Interviewer: A cysteine sits in a glycine-rich loop at this site. Whose is it?

Designer: It belongs to the target, the probable chemoreceptor glutamine deamidase CheD from Opitutus sp. ER46.

Interviewer: Here is the target: MGAPLQPPTRTNRPPHNHLFFVGVADLRCSNAPSGVISTLGLGSCLGITAYDAITRTGGLLHAMLPDSNKHHSPNPHPPMYLDLGVPALLAAMRAAGAEPRRLEFKIFGGAQILDSSEYFSIGRQNIEMMKQLVLRHNLRVSGWDVAGQVNRSIELYLDTGRVLLRLPARQHEWV

And the starting 66-residue minibinder: MIDYSKFSPERQEALKSAKEFVKKFKKDSEATKIVKESVATLIDFEEEGKEDRDEFLEELDEIINS

Predicted complex (target, then binder):
């Protein structure tokens, strides 16, 4: 087993062949060698990574809301909602050549950035829905960094399946 | 006027994605609020000033109200 990875800094980040950005309410899958799939700005939203270590196929979903049925959209955009977006991520991973039984998931986000005295935050609702989806789809979760009051950004490294979690004040952790 | 070249390419993509989302979903007040929350903390995340954040949020509001 090799030495533990050192966290990259912004100025000395190792080069990579492909950087795939995922915006809000979107998902992306890839098996590009030395690829990185990233998303920024996970406040109350969830960032969900899926990874098949054999094919080195990874995917990232940036979902905003827990339940498409409670949002009353006549033409829902599946990655916007966890209940539609998680199945869409699974389907996209399968289409990219990943084996569903090998998938490893990591979950990030669900922070309470804005305080509201009127109701529970969207972040908490996203976390609770994701727990239900983990059970419903029998997902194997190996990382779980959610809640709190901090903005998160994540990078999934396709060569290793490890996720760099970026936090305020230039803090970062491998998950 | 924001000088977008001072942001990393990844942050430029994130800001572009936020505008595209808001153009598409501008009538969805809950979704646009969530995107504004995400972007506001992103611009302040490492080295950007609050003036750029406020100006970008105003650009999003102009799109939402157009």
């Amino acid at each position: 087993m090799g030495a533990p990875l050192q966290p990259p800094t912004r100025t000395n980040r190792p080069p990579h062949n492909h950087l795939f950005f995922v915006g809000v309410a979107d998902l992306r899958c890839s098996n590009a060698p030395s690829g990185v799939i990233s998303t920024l700005g996970l406040g109350s939203c969830l960032g969900i990574t899926a990874y098949d270590a054999i094919t080195r196929t990874g995917g990232l979903l940036h979902a905003m809301l827990p339940d498409s049925n409670k949002h009353h959209s006549p033409n829902p955009h599946p990655p916007m909602y966890l209940d539609l977006g998680v199945p869409a991520l699974l389907a996209a991973m399968r289409a990219a050549g990943a084996e569903p039984r090998r998938l490893e998931f990591k979950i990030f986000g669900g922070a309470q950035i804005l305080d509201s005295s009127e109701y529970f935050s969207i972040g908490r609702q996203n976390i609770e829905m994701m727990k239900q989806l983990v059970l419903r789809h029998n997902l194997r979760v190996s990382g779980w960094d959610v809640a709190g009051q901090v903005n998160r950004s994540i990078e999934l490294y396709l060569d290793t399946g490890r996720v760099l979690l970026r936090l305020p004040a230039r803090q970062h952790e491998w998950v | 006027m924001i000088d977008y070249s001072k942001f990393s390419p990844e942050r430029q993509e994130a800001l572009k994605s936020a505008k595209e989302f808001v153009k598409k979903f501008k009538k969805d007040s809950e979704a646009t609020k969530i995107v504004k929350e995400s972007v506001a903390t992103l611009i302040d995340f490492e080295e950007e000033g609050k003036e750029d954040r406020d100006e970008f949020l105003e650009e999003l509001d102009e799109i939402i109200n157009s």

How do we judge its mutations?

Designer: Each design is compared with the parent, the best so far. Structures and binding effects alike are computed from a modelled interface, not measured.

Interviewer: What does p.Ala14Ile/p.Ala31Leu/p.Glu37Leu/p.Glu47Asp do?

Designer: It is predicted to be strongly deleterious. In the parent, Ala14 rests on target Phe21 and Leu40, Glu37 hydrogen-bonds to target Ser44, and Glu47 pairs with target Arg170. The mutant has no reliable placement, so no individual mutation can be blamed.

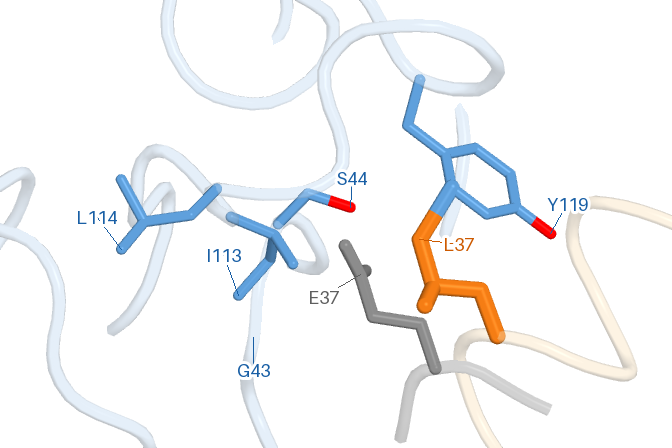
Binder p.Glu37Leu near target Ser44 and Ile113, with the old side chain gray, the new orange and target residues blue. Dashes in these pictures mark polar contacts in a single prediction; the discussion ignores those that don't recur across predictions.

Interviewer: And p.Glu37Asp/p.Phe45Gln, in the second helix?

Designer: That is expected to enhance affinity, and becomes the parent. Asp37 gives up the bond to target Ser44. Gln45 keeps target Pro168 but leaves Asn151 and Leu167. A polar side chain may suit this edge, though lost contacts hardly explain a gain.

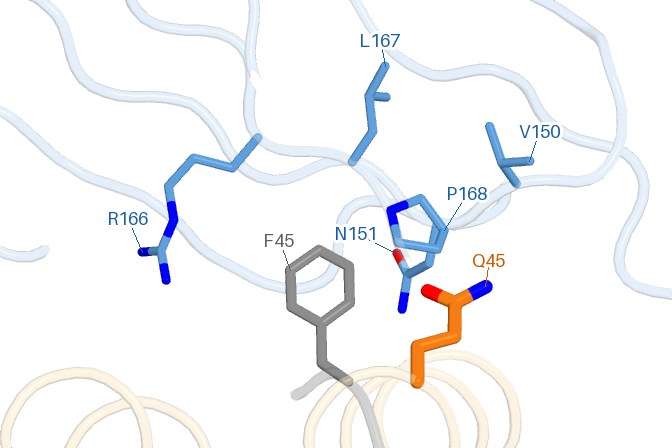
Binder p.Phe45Gln beside target Asn151, Leu167 and Pro168.

Interviewer: How about p.Glu10Asp/p.Phe21Leu/p.Asp28Leu/p.Ser38Lys?

Designer: It is much less likely to bind, by the model. Shorter Asp10 keeps its salt bridge to target Arg13 but loses Arg166. Leu21 misses target Met80, and Leu28 cannot hydrogen-bond to target His71. Lys38 makes new bonds around the cysteine loop, apparently without compensating.

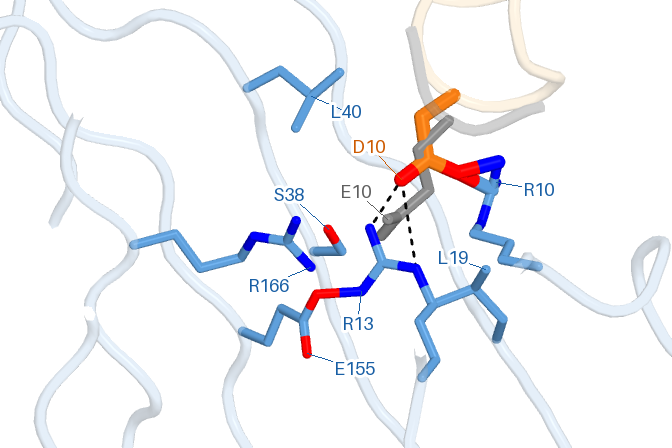
Binder p.Glu10Asp near target Arg13, Glu155 and Arg166.

Interviewer: What happens with p.Ala31Arg/p.Lys33Met?

Designer: Expect it to hurt considerably. Ala31 only grazes target Met64 and Met80, whereas arginine presses against both and hydrogen-bonds to Tyr81. Met33 makes no lasting contact. The binder shifts, suggesting that arginine may need more room than exists.

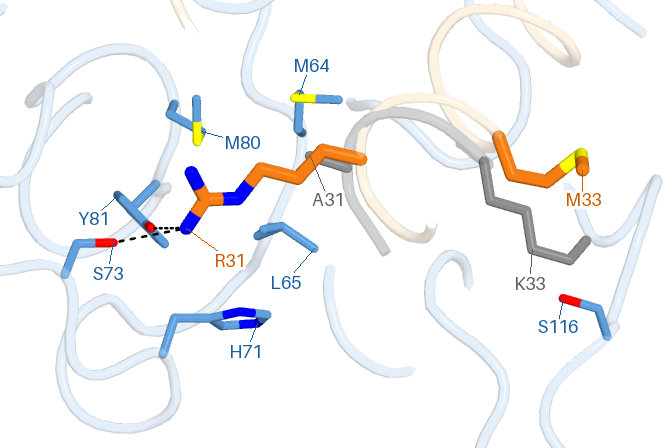
Binder p.Ala31Arg/p.Lys33Met with target Met64, Met80, Tyr81 and Ser116.

Interviewer: And p.Phe21Arg/p.Glu46Tyr?

Designer: The pair is predicted to be highly deleterious. The binder's Phe21, in the first helix, covers target Val24, Ala25, Met64 and Met80. Arginine bonds to the backbone there but abandons both methionines, probably a poor trade on a greasy patch, even with Tyr46 bonding to target Ser153.

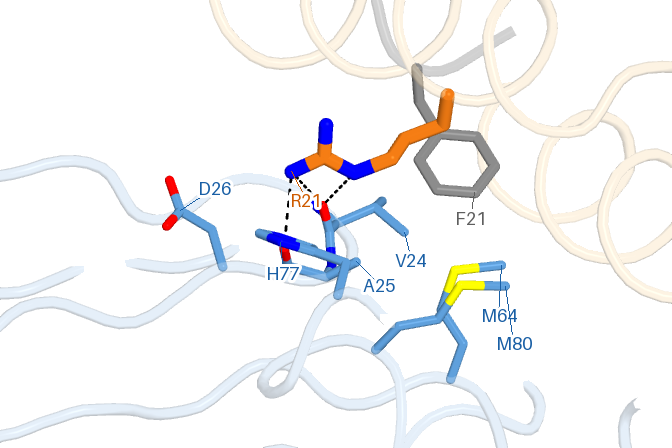
Binder p.Phe21Arg near target Val24, Ala25, Met64 and Met80.

Interviewer: What about the loop mutations p.Phe25Trp/p.Glu46Leu?

Designer: They are expected to reduce affinity. Trp25 keeps phenylalanine's contact with target His77 and adds Met80, while Leu46 loses a faint contact with target Arg166. The contacts offer no clear cause.

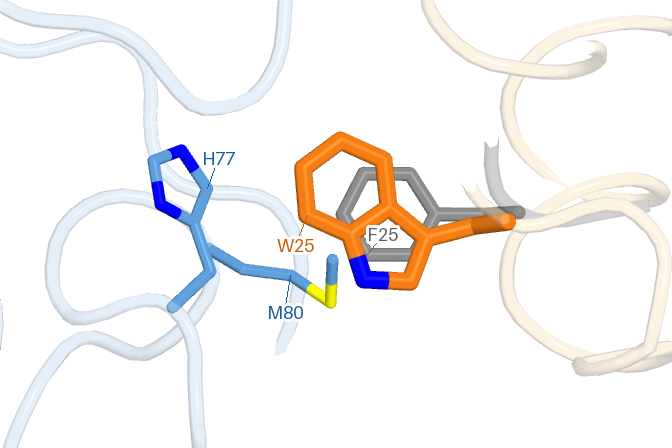
Binder p.Phe25Trp beside target His77 and Met80.

Interviewer: Where does p.Glu10Asp/p.Glu13Arg/p.Phe25Leu/p.Thr41Ile land?

Designer: Far below the parent in predicted binding. Asp10 again loses target Arg166, Leu25 lets go of target His77, and the bond from Asp28 to target His71 disappears. Positions 13 and 41 still touch target Phe21 and Asn151, respectively, so the shortened side chains look more suspect.

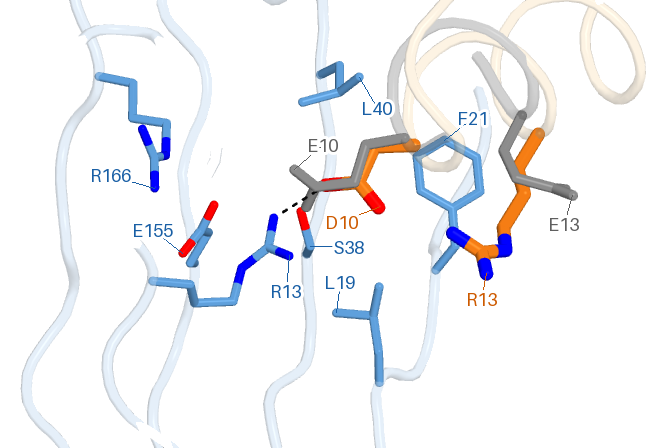
Binder p.Glu10Asp/p.Glu13Arg near target Arg13, Phe21 and Arg166.

Interviewer: And p.Asp37Glu/p.Ser38Asn/p.Thr41Ser/p.Lys50Glu?

Designer: This design is less likely to bind, by the model. Glu37 reaches target Leu114, Asn38 trades a bond to target Gly41 for packing against Gly43, and Ser41 stays on target Asn151. Position 50 remains off the interface. Elsewhere, Glu10 loses target Arg166, which may contribute.

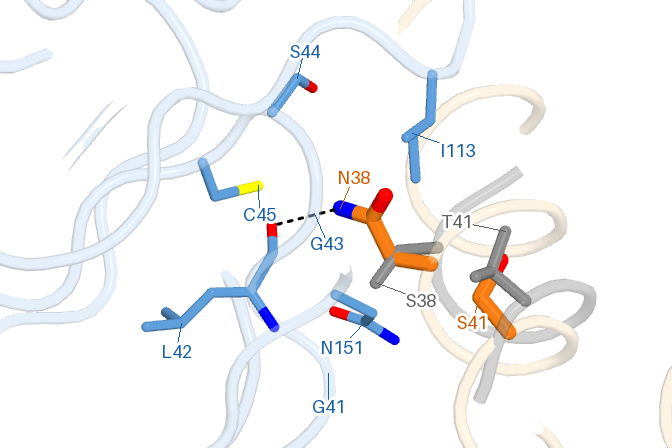
Binder p.Ser38Asn/p.Thr41Ser with target Gly41, Gly43 and Asn151.

Interviewer: What does p.Asp28Gln/p.Asp37Glu bring?

Designer: A large predicted drop in affinity. Glu37 finds no steady partner, Gln28 loses aspartate's hydrogen bond to target His71, and neighbouring Glu30 loses its own. That histidine seems to prefer a short acidic partner at 28.

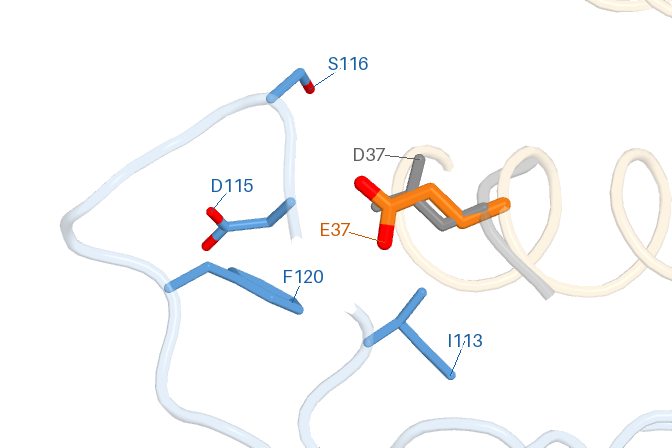
Binder p.Asp37Glu near target Ile113, Asp115 and Ser116.

Interviewer: How does p.Ile34Ser/p.Ser38Asn/p.Leu42Phe/p.Glu46Asp fare?

Designer: It is expected to hurt badly. Ile34 nestles against target Met64 and Leu65, and small, polar serine largely gives that up, a plausible cause. Asn38 bonds to the target backbone from Gly43 to Cys45, Phe42 keeps leucine's partners, and Asp46 has no stable contact.

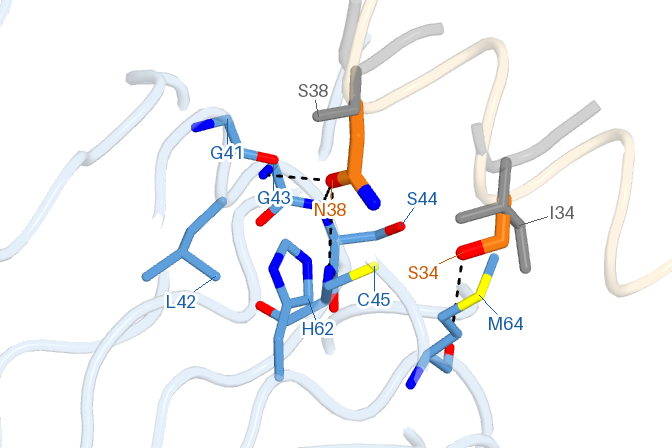
Binder p.Ser38Asn/p.Ile34Ser with target Ser44, Cys45 and Met64.

Interviewer: And p.Ala14Met/p.Glu46Tyr?

Designer: The prediction is deleterious. Met14 touches the same target Phe21 and Leu40 as alanine, and Tyr46 gains target Pro168. But the binder's Phe21 slips off target Ala25 and Met80, so extra bulk at 14 may prop the first helix away.

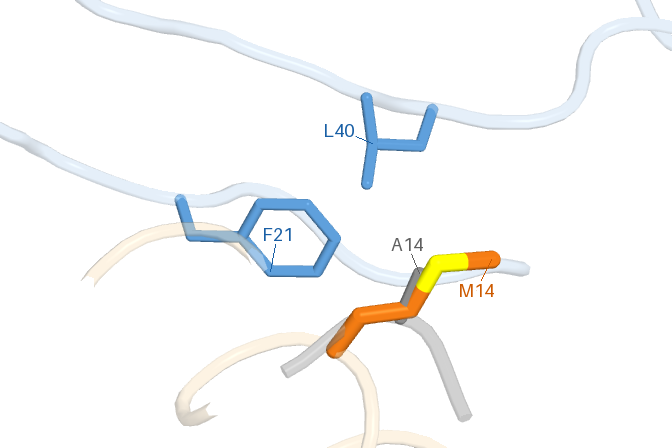
Binder p.Ala14Met beside target Phe21 and Leu40.

Interviewer: What of p.Glu10Lys/p.Glu13Lys/p.Ala14Val/p.Glu58Asp?

Designer: That is expected to reduce affinity sharply. Lys10 pairs with target Glu155, but forfeits the arginine salt bridges and puts positive charge near target Arg166, which is probably unfavorable. Val14 loses target Phe21, though Lys13 still touches it. Position 58 stays clear of the target.

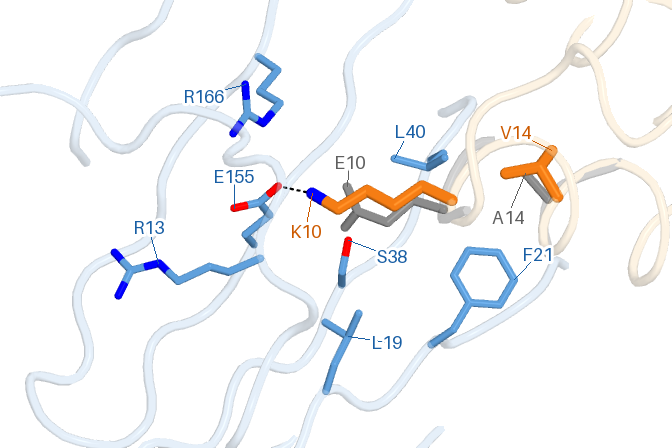
Binder p.Glu10Lys/p.Ala14Val near target Phe21, Glu155 and Arg166.

Interviewer: And p.Ser38Asn/p.Thr41Ser by themselves?

Designer: They are predicted to be beneficial, giving a new parent. Asn38 bonds to the backbone of target Leu42 rather than Gly41 and lies against Gly43. Ser41 and Gln45 each gain a hydrogen bond to target Asn151. An amide plausibly suits exposed loop backbone, but the pair shares the credit. Their earlier companions, p.Asp37Glu/p.Lys50Glu, evidently mask the benefit in that background.

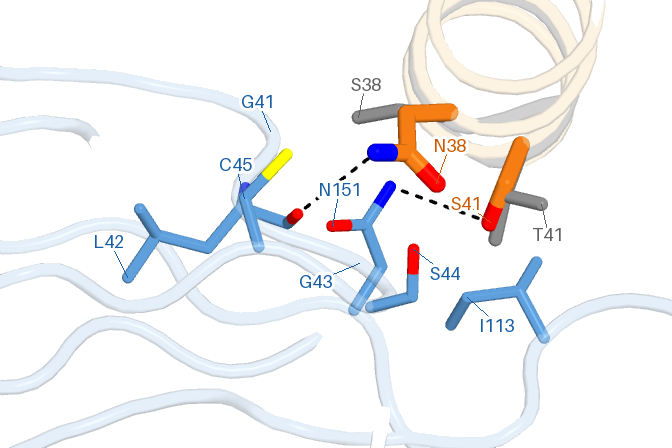
Binder p.Ser38Asn/p.Thr41Ser with target Leu42, Gly43 and Asn151.

Interviewer: What follows from p.Phe25His/p.Ala31Trp?

Designer: Binding becomes less likely, by the model. His25 loses target His77 and only brushes Met80. Trp31 spreads over target Met64, Leu65 and Met80, but Ile34 loses target Leu65 and Asp28 loses target His71. Bulk at 31 may displace its neighbours.

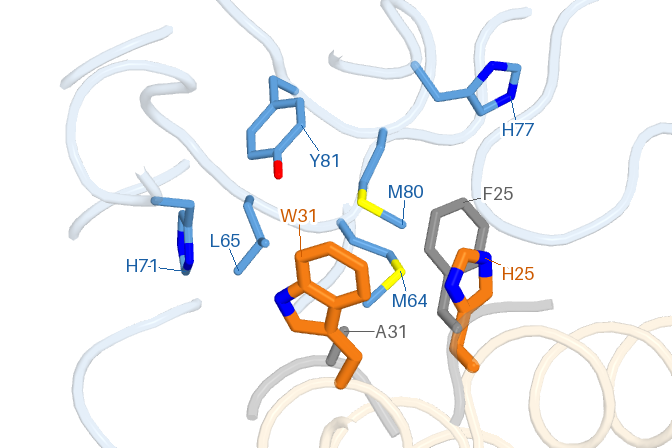
Binder p.Ala31Trp/p.Phe25His near target Met64, Leu65, His77 and Met80.

Interviewer: And p.Glu13Arg/p.Asp37Glu/p.Lys50Glu/p.Asp52Leu?

Designer: This set is expected to help, and is carried forward. Arg13 lies on target Phe21 as glutamate does, position 37 leaves target Leu114, and 50 and 52, in the third helix, have no steady target contact. Asn38 gains packing on target Leu42, and Ser41 on target Ile113. The benefit may be indirect, since the mutated residues' contacts do not explain it.

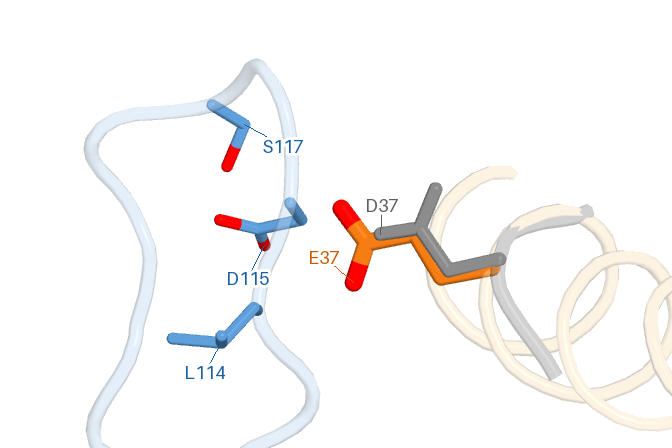
Binder p.Asp37Glu near target Leu114, Asp115 and Ser117.

Interviewer: How about p.Arg13Ser/p.Phe25Tyr/p.Ile34Leu/p.Leu42His?

Designer: It is predicted to be deleterious. Leu34 keeps target Met64 and Leu65 but misses Ile122, Tyr25 only skims target His77, and Val35 loses target Val24 and Met64. Ser13 retains target Phe21 and His42 adds target Leu40, yet the hydrophobic core of the interface appears looser.

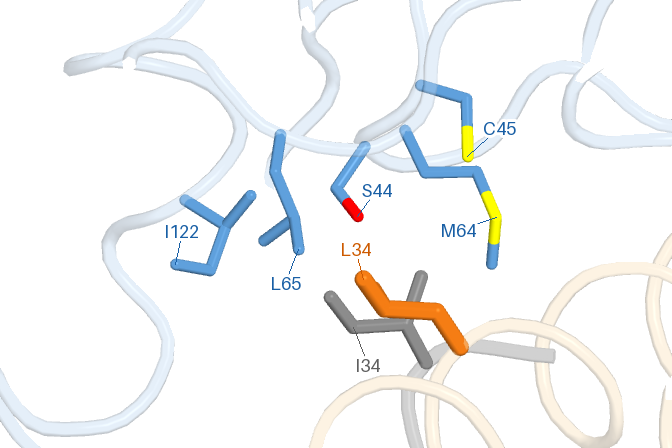
Binder p.Ile34Leu with target Met64, Leu65 and Ile122.

Interviewer: And p.Phe21Thr/p.Asn38His?

Designer: Those are expected to reduce affinity greatly. Thr21 keeps only target Val24 from the hydrophobic patch. His38 bonds to target Gly41, surrendering asparagine's bonds to target Leu42 and Ser44. Either loss could matter.

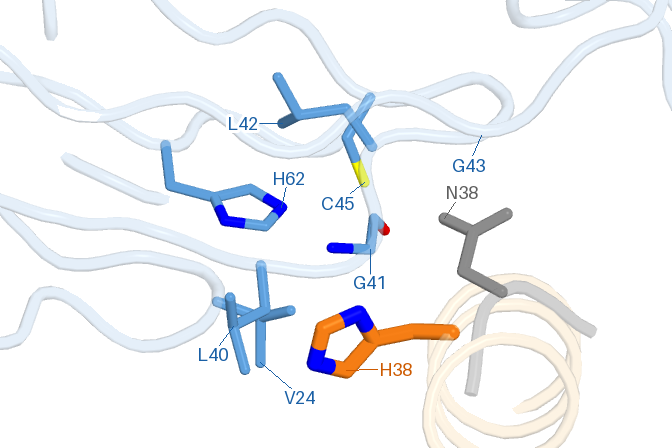
Binder p.Asn38His near target Val24, Gly41 and Leu42.

Interviewer: Which design comes out best overall?

Designer: The one carrying p.Glu13Arg/p.Ser38Asn/p.Thr41Ser/p.Phe45Gln/p.Lys50Glu/p.Asp52Leu, with position 37 back at glutamate. It has a confidently modelled interface and is predicted to be far more likely to bind than the start.

Its sequence is: MIDYSKFSPERQRALKSAKEFVKKFKKDSEATKIVKENVASLIDQEEEGEELRDEFLEELDEIINS

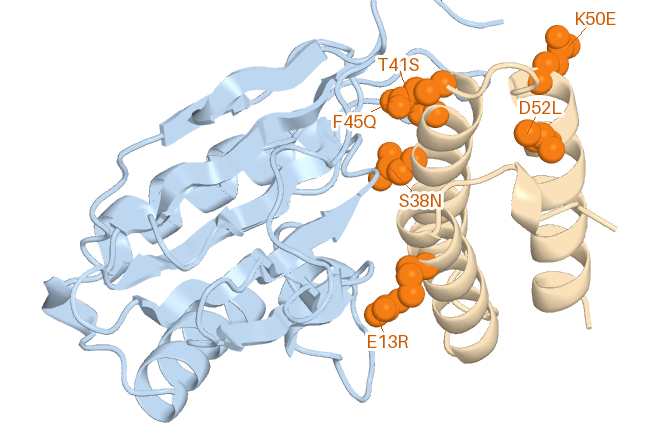
The final complex, with the target pale blue, the binder pale orange and side chains differing from the start as orange spheres.

Interviewer: So what does this target want from a binder?

Designer: The predictions favor a hydrophobic centre, with binder Phe21, Ile34 and Val35 covering the patch around target Val24, Met64, Leu65 and Met80, and Phe25 against target His77. Beside it, they favor modest polar side chains: Asn38 for the cysteine loop, Ser41 for target Asn151 and Gln45 by target Pro168. At the edges, they favor Glu10 facing the target's arginines, and Asp28 and Glu30 at target His71.

They disfavor enlarging binder Ala14 or Ala31, shortening or reversing the charge at 10, and replacing the phenylalanines or Ile34. Because mutations always come in groups, these preferences are inferences, and added contacts alone do not promise better predicted binding.